# Design review: a nanobody against an Acidocella aminolytica surface antigen domain

The target was a surface antigen domain-containing protein from Acidocella aminolytica, possibly a single domain of it.

Target sequence: MSGIPTGVMTSGDWSAFQAAAQKLLGEMPSTLGQHQDWKGPSGASGTLTIERIYEKDDMPCRTLGSVFNTKTNPGTYQYKLNMCRDSKGEWKILS

Starting nanobody, numbered sequentially rather than by an antibody scheme: DVQLVESGGGSVQAGGSLRLSCAASGRTSSILPMAWFRQAPGKEREFVVAIFLLVGLTSYADSVKGRFTISVDNAKDTVYLQMNSLKPEDTAVYYCAAQVLILGPGAKTLYWGLGTQVTVSS

Modelled complex:
Amino acid sequence: MSGIPTGVMTSGDWSAFQAAAQKLLGEMPSTLGQHQDWKGPSGASGTLTIERIYEKDDMPCRTLGSVFNTKTNPGTYQYKLNMCRDSKGEWKILS
Amino acid sequence: DVQLVESGGGSVQAGGSLRLSCAASGRTSSILPMAWFRQAPGKEREFVVAIFLLVGLTSYADSVKGRFTISVDNAKDTVYLQMNSLKPEDTAVYYCAAQVLILGPGAKTLYWGLGTQVTVSS
């Protein structure tokens, strides 16, 4: 599965990020502070950390803290993802 | 599913400006990067610009840097491409693309619009 090839994060970088998210969310039971590093082929890299464990509308949910760097746009970038697992077993951002 | 609809294409003289829009609908909360690509007749589709929506990180192709600007209106789930100082070599069909973060077997994660024509005459 390929992602959008960007000059900042290539499709391979996206694949590495997504694999880390899949591994982190697939390790059960989830533990606060559990983390997963990733490194993409273009030199982008980061860490995903479980910062919150909760439920919404009977779905298991997690807040993931994301810290990453890219080679082409130097600097540390941070954001949070609120992801929930639906009845098909897919994790997606709900807001 | 996500649908992407481009608009704002047209004809302009060299040196002119156009603003493209890409309106997203459907499960838009899962979109992380959005991008513009273009394809001129007889050429491969090429990257123009991307934005990583959660942090506003942008990346431009060298050929458009300084002339094109991407921006976002989150309230409308719309991404814009402001194209200034247009050149005949910018003539192409411009496509919007979105990558969604959905983790699970069989999930479709990459979506494309149908494109909008930009023509820059000498």
């Amino acid at each position: 599965m390929s992602g959008i090839p960007t000059g900042v994060m290539t499709s391979g970088d996206w694949s590495a990020f997504q694999a880390a998210a899949q591994k982190l969310l697939g390790e059960m039971p989830s533990t606060l502070g559990q983390h997963q590093d990733w490194k993409g082929p273009s030199g982008a890299s980061g860490t995903l950390t479980i910062e919150r464990i909760y439920e919404k509308d009977d779905m298991p949910c997690r807040t993931l803290g994301s810290v990453f760097n890219t080679k082409t746009n130097p600097g540390t970038y941070q954001y949070k993802l609120n992801m929930c697992r639906d009845s098909k077993g897919e994790w997606k951002i709900l807001s | 599913d996500v649908q992407l609809v481009e608009s704002g294409g047209g004809s302009v003289q060299a040196g002119g400006s156009l603003r493209l829009s890409c309106a997203a609908s459907g499960r838009t909360s899962s979109i992380l990067p959005m991008a513009w690509f273009r394809q001129a007749p007889g050429k491969e589709r090429e990257f123009v610009v991307a934005i990583f929506l959660l942090v506003g990180l942008t990346s431009y192709a060298d050929s458009v840097k300084g002339r094109f600007t991407i921006s976002v209106d989150n309230a409308k789930d719309t991404v814009y491409l402001q194209m200034n100082s247009l050149k005949p070599e910018d003539t192409a069909v411009y496509y919007c693309a979105a990558q969604v973060l959905i983790l699970g077997p069989g999930a479709k994660t990459l979506y494309w619009g149908l494109g909008t024509q930009v023509t820059v005459s000498s």

All structures and effects on binding were computed rather than measured, so they are at best reasonable guesses.

## Round 1: Thr109 to Asn

Replacing Thr109 with Asn in the binder's CDR3 was predicted to improve binding. Threonine had only grazed target Met1 and Gln18, and asparagine just brushed Gln18. Elsewhere, binder Gln99 reached target Trp14, while binder Ala35 left target Ile4 and binder Ser59 lost its hydrogen bond to the target's Gly7 backbone. These mixed changes did not clearly explain the gain. The variant became the current lead.

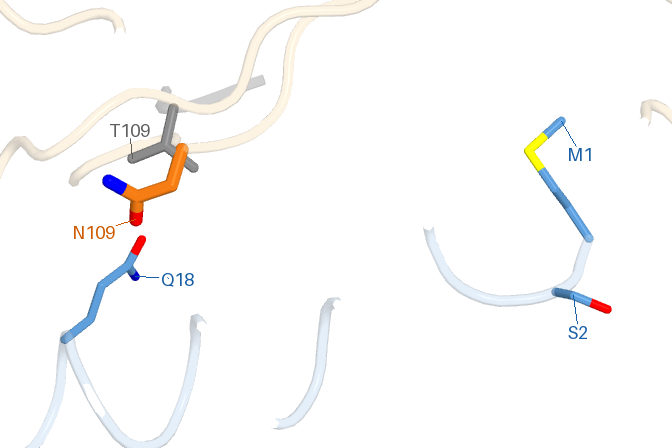
Thr109 to Asn, with the old side chain in gray, the new one in orange, and target Met1, Ser2 and Gln18 in blue. In every panel, a dashed line is a polar contact in that particular model; some don't hold up in repeat predictions, and the text doesn't count them.

## Round 2: Ser30 to Asn

Ser30 to Asn, in CDR1, left computed binding about level. Both residues hydrogen-bonded to the backbone of target Ile93. Asparagine also rested against that residue, but the added contact brought no evident benefit, and Ser30 stayed.

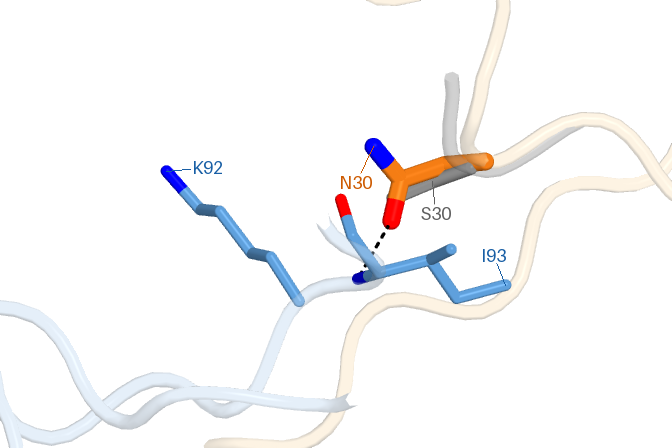
Ser30 to Asn, beside target Lys92 and Ile93.

## Round 3: Leu32 to Lys

With Leu32 to Lys in CDR1, the nanobody was a far poorer predicted binder. Leucine had lain against target Trp14. The lysine variant could not be placed reliably on the target, so its contacts were unknown. A plausible cause was the cost of burying a charge beside a hydrophobic surface. The replacement was dropped.

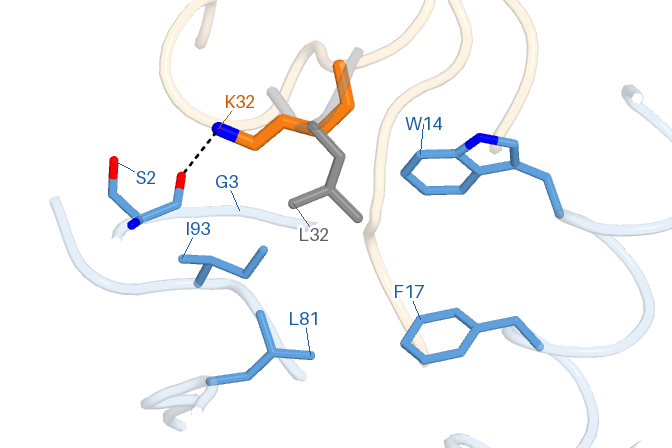
Leu32 to Lys, with target residues including Trp14, Phe17, Leu81 and Ile93.

## Round 4: Pro33 to Glu

Pro33 to Glu, also in CDR1, produced a large predicted gain. Proline had simply leaned on Trp14, in a target helix. Glutamate kept that contact, reached Val8 in a target loop, and hydrogen-bonded to both Trp14 and the Val8 backbone. Its carboxylate probably satisfied donors, such as the indole NH and a backbone NH, to which proline's ring could offer nothing.

In CDR2, binder Ala50, Leu57 and Ser59 gained contacts with target Gly7, Phe68 and Val8, respectively, although binder Leu101 in CDR3 lost target Ile93. Glu33 joined Asn109 in the current lead.

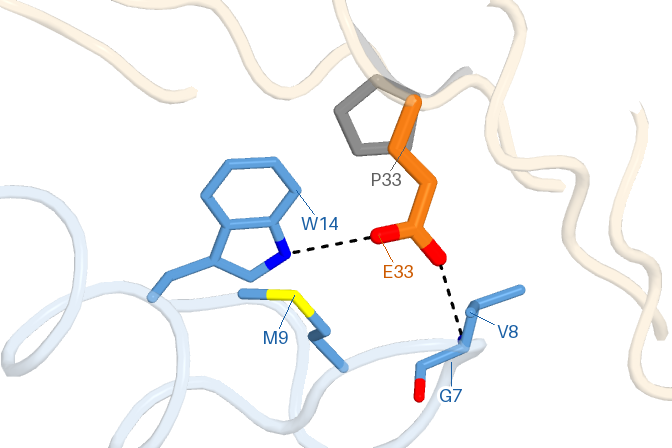
Pro33 to Glu, with target Gly7, Val8, Met9 and Trp14.

## Round 5: Ser29 to Leu and Leu54 to Arg

Ser29 to Leu in CDR1 and Leu54 to Arg in CDR2 together made a better predicted binder. Position 29 exchanged contact with target Ser95 for the hydrophobic Leu94. Arg54 stayed against target Tyr79, as leucine had, and added hydrogen bonds to the backbones of target Lys80 and Ser95. Arginine can suit such a site because its long stem lies along a ring while its tip reaches carbonyl oxygens.

Binder Val55 also gained target Tyr77, and binder Leu101 recovered target Ile93. Neither replacement was tested alone, so the credit could not be divided. Both were carried forward.

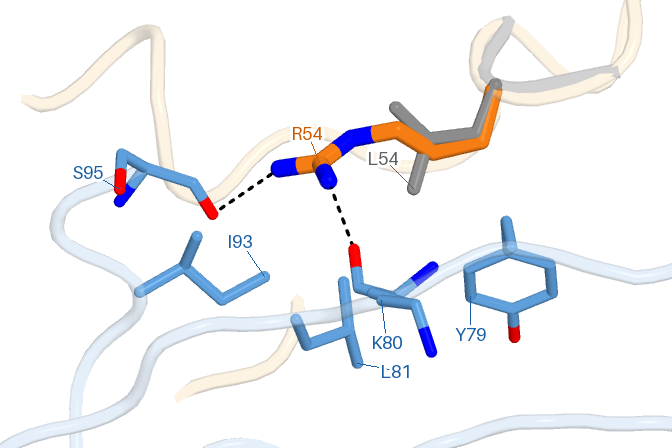
Leu54 to Arg, with target Tyr79, Lys80, Leu81, Ile93 and Ser95.

## Round 6: Glu33 to Phe

Computed binding went down sharply with Glu33 to Phe. The ring still met target Trp14, but the hydrogen bonds to Trp14 and the Val8 backbone vanished, along with the packing against Val8. Binder Leu32, Ala50 and Phe52 also lost target Phe17, Gly7 and Val8, respectively. Taken with the earlier proline, this suggested that nonpolar contact was no substitute for a hydrogen-bond acceptor here. Glu33 was retained.

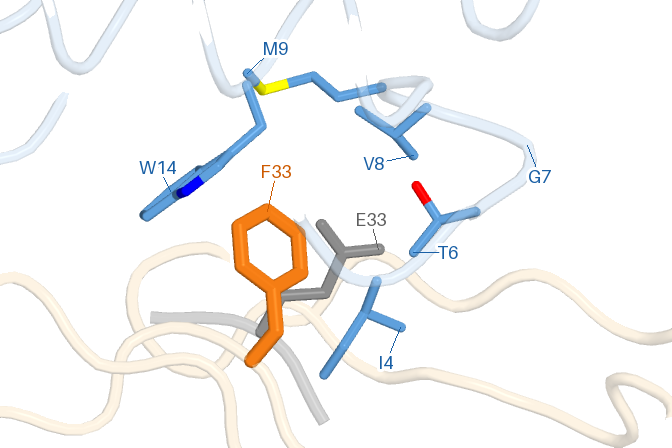
Glu33 to Phe, with target residues including Gly7, Val8, Met9 and Trp14.

## Round 7: Pro105 to Lys

Pro105 to Lys, in CDR3, made no appreciable difference to predicted binding. Either residue only skimmed target Glu90, and the opposite charges of lysine and glutamate yielded no salt bridge. The current lead was unchanged.

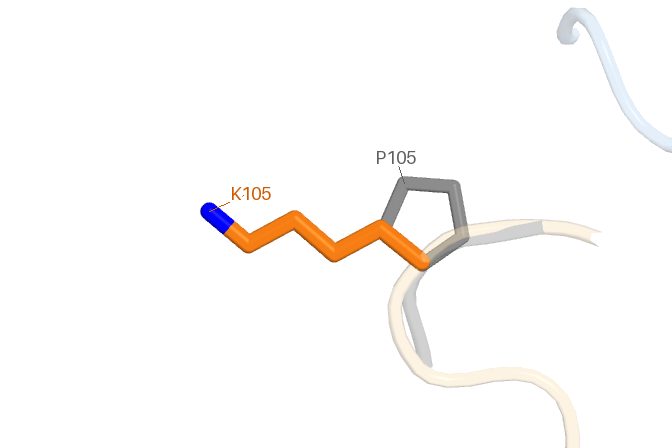
Pro105 to Lys, with no target residue near enough to be drawn.

## Round 8: Leu32 to Met

The Leu32 to Met variant was predicted to bind about as tightly as the current lead. Leucine had touched target Trp14, Phe17 and Ile93; methionine kept Trp14 and Ile93 and traded Phe17 for Tyr79 and Leu81. Binder Arg54 and Leu103 picked up target Leu81 and Gln18, respectively, while binder Leu29 lost target Leu94. A flexible hydrophobic chain of similar size appeared to be an even exchange, and Leu32 stayed.

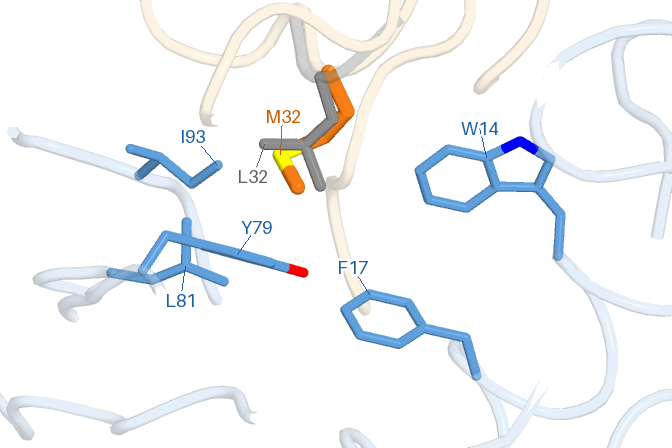
Leu32 to Met, among target Trp14, Phe17, Tyr79, Leu81 and Ile93.

## Round 9: Leu32 to Tyr

Leu32 to Tyr was predicted to impair binding severely. Tyrosine kept target Trp14 and Phe17, added Tyr79 and Leu81, and hydrogen-bonded to Tyr79, but gave up Ile93. Binder Glu33 also lost its packing against target Val8, and binder Leu29 left target Leu94. The contacts alone did not explain so large a loss; perhaps the rigid ring crowded the site or its hydroxyl was costly to bury. Leucine was kept.

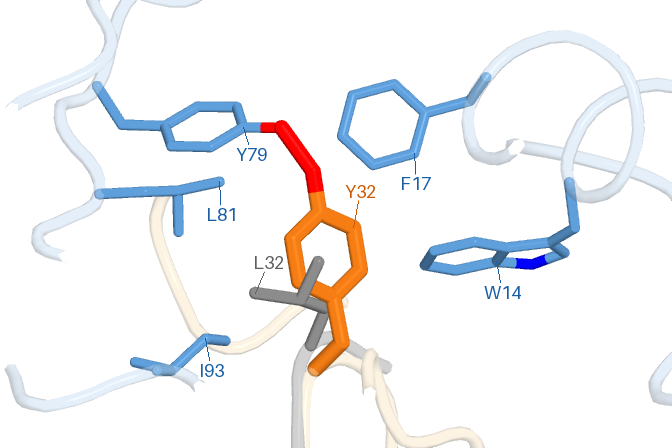
Leu32 to Tyr, among target Trp14, Phe17, Tyr79, Leu81 and Ile93.

## Round 10: Val55 to Lys and Leu57 to Phe

Pairing Val55 to Lys with Leu57 to Phe, both in CDR2, brought a large predicted loss. Valine had nestled among target Phe68, Tyr77 and Tyr79, whereas lysine hardly reached Gln78. Leucine had spanned target Val8, Phe68, Asn73 and Tyr77, of which phenylalanine held only Tyr77.

The nanobody shifted on the target, its Glu33 losing both packing and hydrogen bonding with target Val8, and its Ala50 leaving target Gly7. Charge at 55, bulk at 57 or both may have dislodged the loop from the aromatic patch. Neither replacement was adopted.

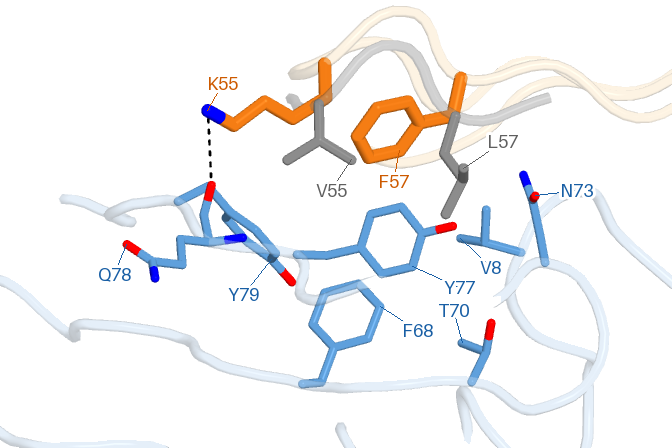
Val55 to Lys and Leu57 to Phe, with target residues including Val8, Phe68, Tyr77, Gln78 and Tyr79.

## Round 11: Leu57 to Trp and Gly104 to Asn

A design carrying Leu57 to Trp in CDR2 and Gly104 to Asn in CDR3 was predicted to bind much more weakly. Of leucine's target partners, tryptophan retained only Asn73. Gly104 had made glancing contact with target Gln22 and Glu90, while asparagine settled against Glu90 and hydrogen-bonded to it.

Binder Thr58 lost its backbone hydrogen bond to target Asn73, and binder Leu32 lost target Ile93. Relief of the like-charge approach between binder Arg27 and target Lys92 did not compensate. Tryptophan may have been too large, though losing glycine's flexibility could also have mattered. The pair was discarded.

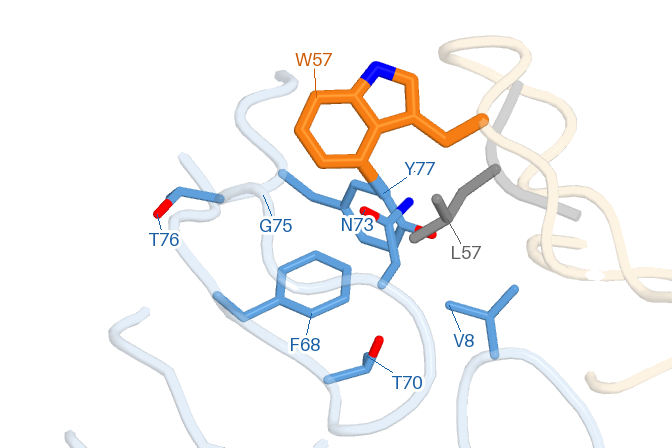
Leu57 to Trp, with target residues including Val8, Phe68, Asn73 and Tyr77.

## Round 12: Phe52 to Pro and Leu103 to Ile

Computed binding fell steeply when Phe52 to Pro in CDR2 accompanied Leu103 to Ile in CDR3. Phenylalanine had bridged target Val8, Met9, Trp14, Phe68 and Tyr79, whereas proline made no lasting contact. Isoleucine preserved leucine's contacts with target Ala21, Gln22 and Trp91, including the backbone-to-backbone hydrogen bond with Trp91, and added Leu25. Among other changes, binder Leu32 lost target Phe17 and Ile93. Exchanging the central ring for proline seemed the likelier cause, although it was not isolated. The current lead stood.

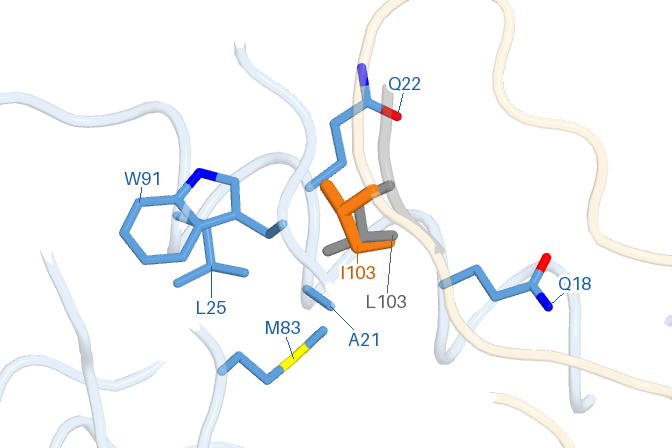
Leu103 to Ile, with target residues including Ala21, Gln22, Leu25 and Trp91.

## Round 13: Leu57 to Gln

On its own, Leu57 to Gln gave a poorer predicted binder. Glutamine stayed against target Asn73 and Tyr77 but lost the hydrophobic Val8 and Phe68, and binder Ala50 parted from target Gly7. A polar amide was presumably a poor match for the nonpolar side of this site, and it was not carried forward.

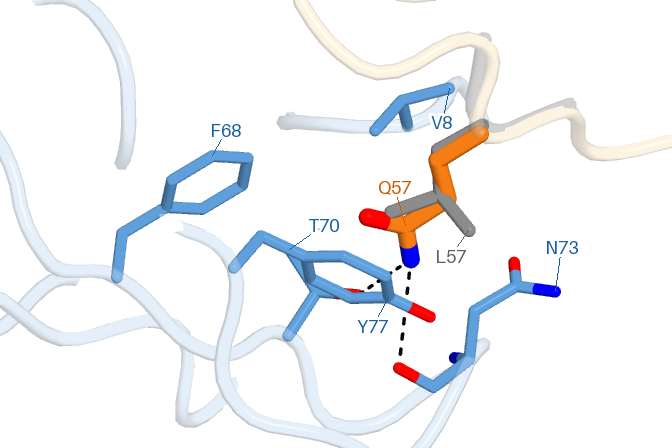
Leu57 to Gln, with target Val8, Phe68, Thr70, Asn73 and Tyr77.

## Round 14: Leu57 to Val

Predicted binding was essentially unchanged by Leu57 to Val. The shorter side chain lost target Phe68 but kept Val8, Asn73 and Tyr77; binder Leu29 also lost target Leu94. Set beside glutamine, this suggested that hydrophobic character and contact with target Val8 mattered more than reaching Phe68. Leu57 remained in the current lead.

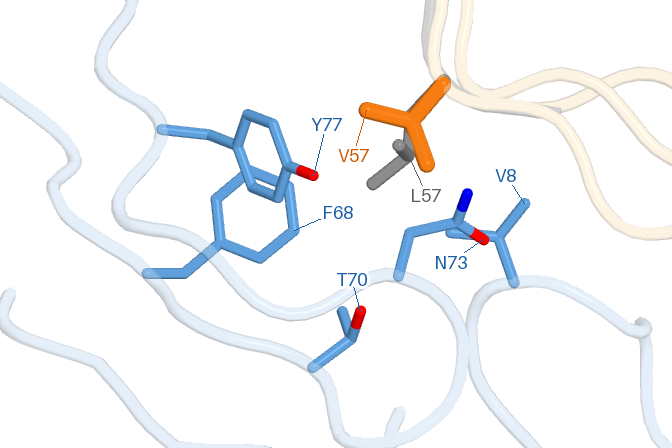
Leu57 to Val, with target Val8, Phe68, Thr70, Asn73 and Tyr77.

## Round 15: Leu32 to Asn and Val55 to Gln

Together, Leu32 to Asn and Val55 to Gln were predicted to impair binding greatly. Asn32 kept target Trp14 but lost Phe17 and Ile93. Gln55 kept target Tyr79 and hydrogen-bonded to the Gln78 backbone, but lost Phe68 and Tyr77. Binder Val100 gained a backbone hydrogen bond to target Gln18, while binder Arg54 and Thr58 lost their bonds to target Ser95 and Asn73. The new polar contacts apparently could not repay the lost packing, though each replacement's share was unknown. Both were dropped.

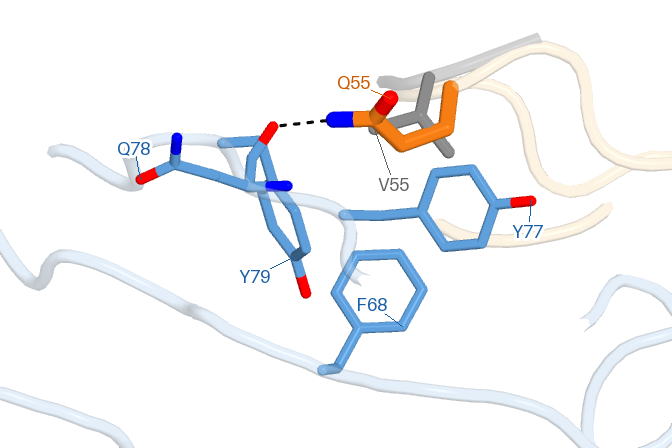
Val55 to Gln, beside target Phe68, Tyr77, Gln78 and Tyr79.

## Round 16: Leu32 to Tyr and Arg54 to Pro

Combining Leu32 to Tyr with Arg54 to Pro yielded a much poorer predicted binder. Tyrosine kept all of leucine's partners, added target Tyr79 and Leu81, and again hydrogen-bonded to Tyr79. Proline still touched target Tyr79 but lacked arginine's hydrogen bonds to the Lys80 and Ser95 backbones. Binder Glu33, Ala50 and Val55 lost packing with target Val8, Gly7 and Phe68, respectively. Because Tyr32 alone had already caused a large predicted loss, proline's own cost could not be judged. Neither was kept.

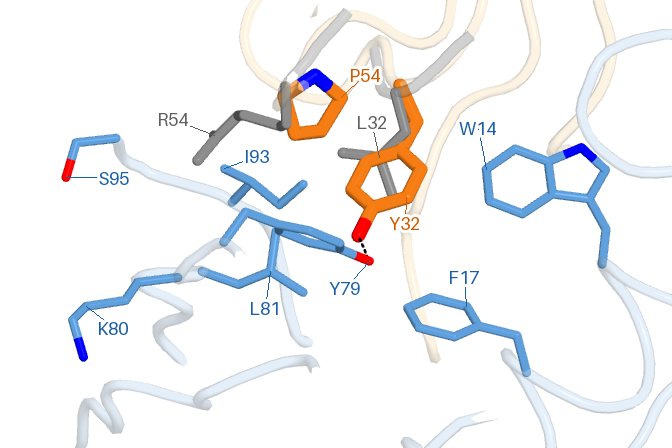
Leu32 to Tyr and Arg54 to Pro, with target residues including Trp14, Phe17, Tyr79, Lys80 and Ser95.

## Round 17: Ile51 to Leu and Val55 to Ser

With Ile51 to Leu and Val55 to Ser, both in CDR2, computed binding went down. Position 51 went from a faint touch on target Val8 to no consistent contact. Serine only brushed target Phe68 and Tyr77, where valine had sat against both and against Tyr79. Reduced cover of these rings was the more plausible cause, but an effect of Leu51 could not be excluded. The pair was not adopted.

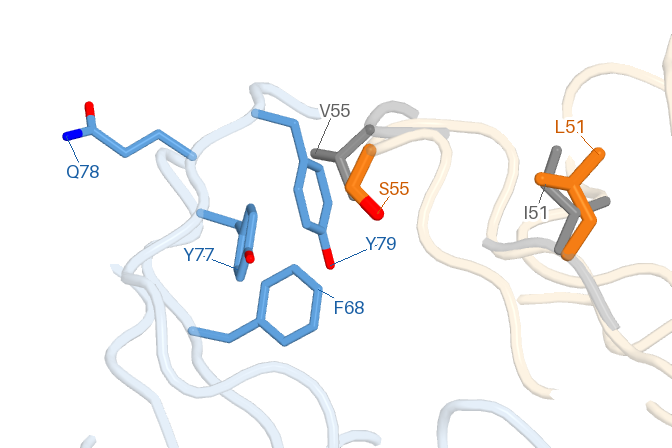
Ile51 to Leu and Val55 to Ser, with target Phe68, Tyr77, Gln78 and Tyr79.

## The final design

The best design was the one from round 5, a far better predicted binder than the starting nanobody, with a confidently modelled interface. It carried Ser29 to Leu, Pro33 to Glu, Leu54 to Arg and Thr109 to Asn.

Final sequence: DVQLVESGGGSVQAGGSLRLSCAASGRTLSILEMAWFRQAPGKEREFVVAIFLRVGLTSYADSVKGRFTISVDNAKDTVYLQMNSLKPEDTAVYYCAAQVLILGPGAKNLYWGLGTQVTVSS

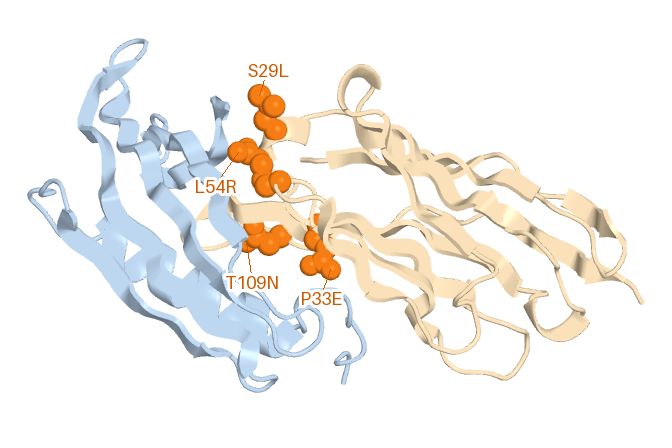
The final complex, with the target in pale blue, the binder in pale orange and the side chains that differ from the start as orange spheres.

## What this target wants from a binder

The predictions favored closely fitted hydrophobic contacts supported by well-placed hydrogen bonds. The clearest preference was for glutamate at binder position 33, bonding to target Trp14 and the Val8 backbone. Position 32 suited leucine or methionine against target Trp14 and Ile93, and position 57 suited leucine or valine against target Val8 and Tyr77.

Paired replacements gave less direct support for an aromatic ring at binder position 52, a small hydrophobic residue at 55 against target Phe68, Tyr77 and Tyr79, and arginine at 54 reaching the target backbone. Binder Leu29 came with Arg54, but its contact could disappear with little predicted effect, while Asn109 was favored for no clear structural reason. In CDR3, Leu101, Ile102 and Leu103 covered the target's helix and the strand around Trp91, and framework Phe37 and Phe47 covered the target's N-terminal loop, although none of these was tested alone.

The predictions disfavored lysine or tyrosine at binder position 32, proline or phenylalanine at 33, and glutamine at 57. They also disfavored every pair containing a polar or charged residue at 55, a large aromatic at 57, or proline at 52 or 54. New hydrogen bonds accompanied predicted gains where the surrounding packing was largely preserved, and did not rescue designs that gave it up.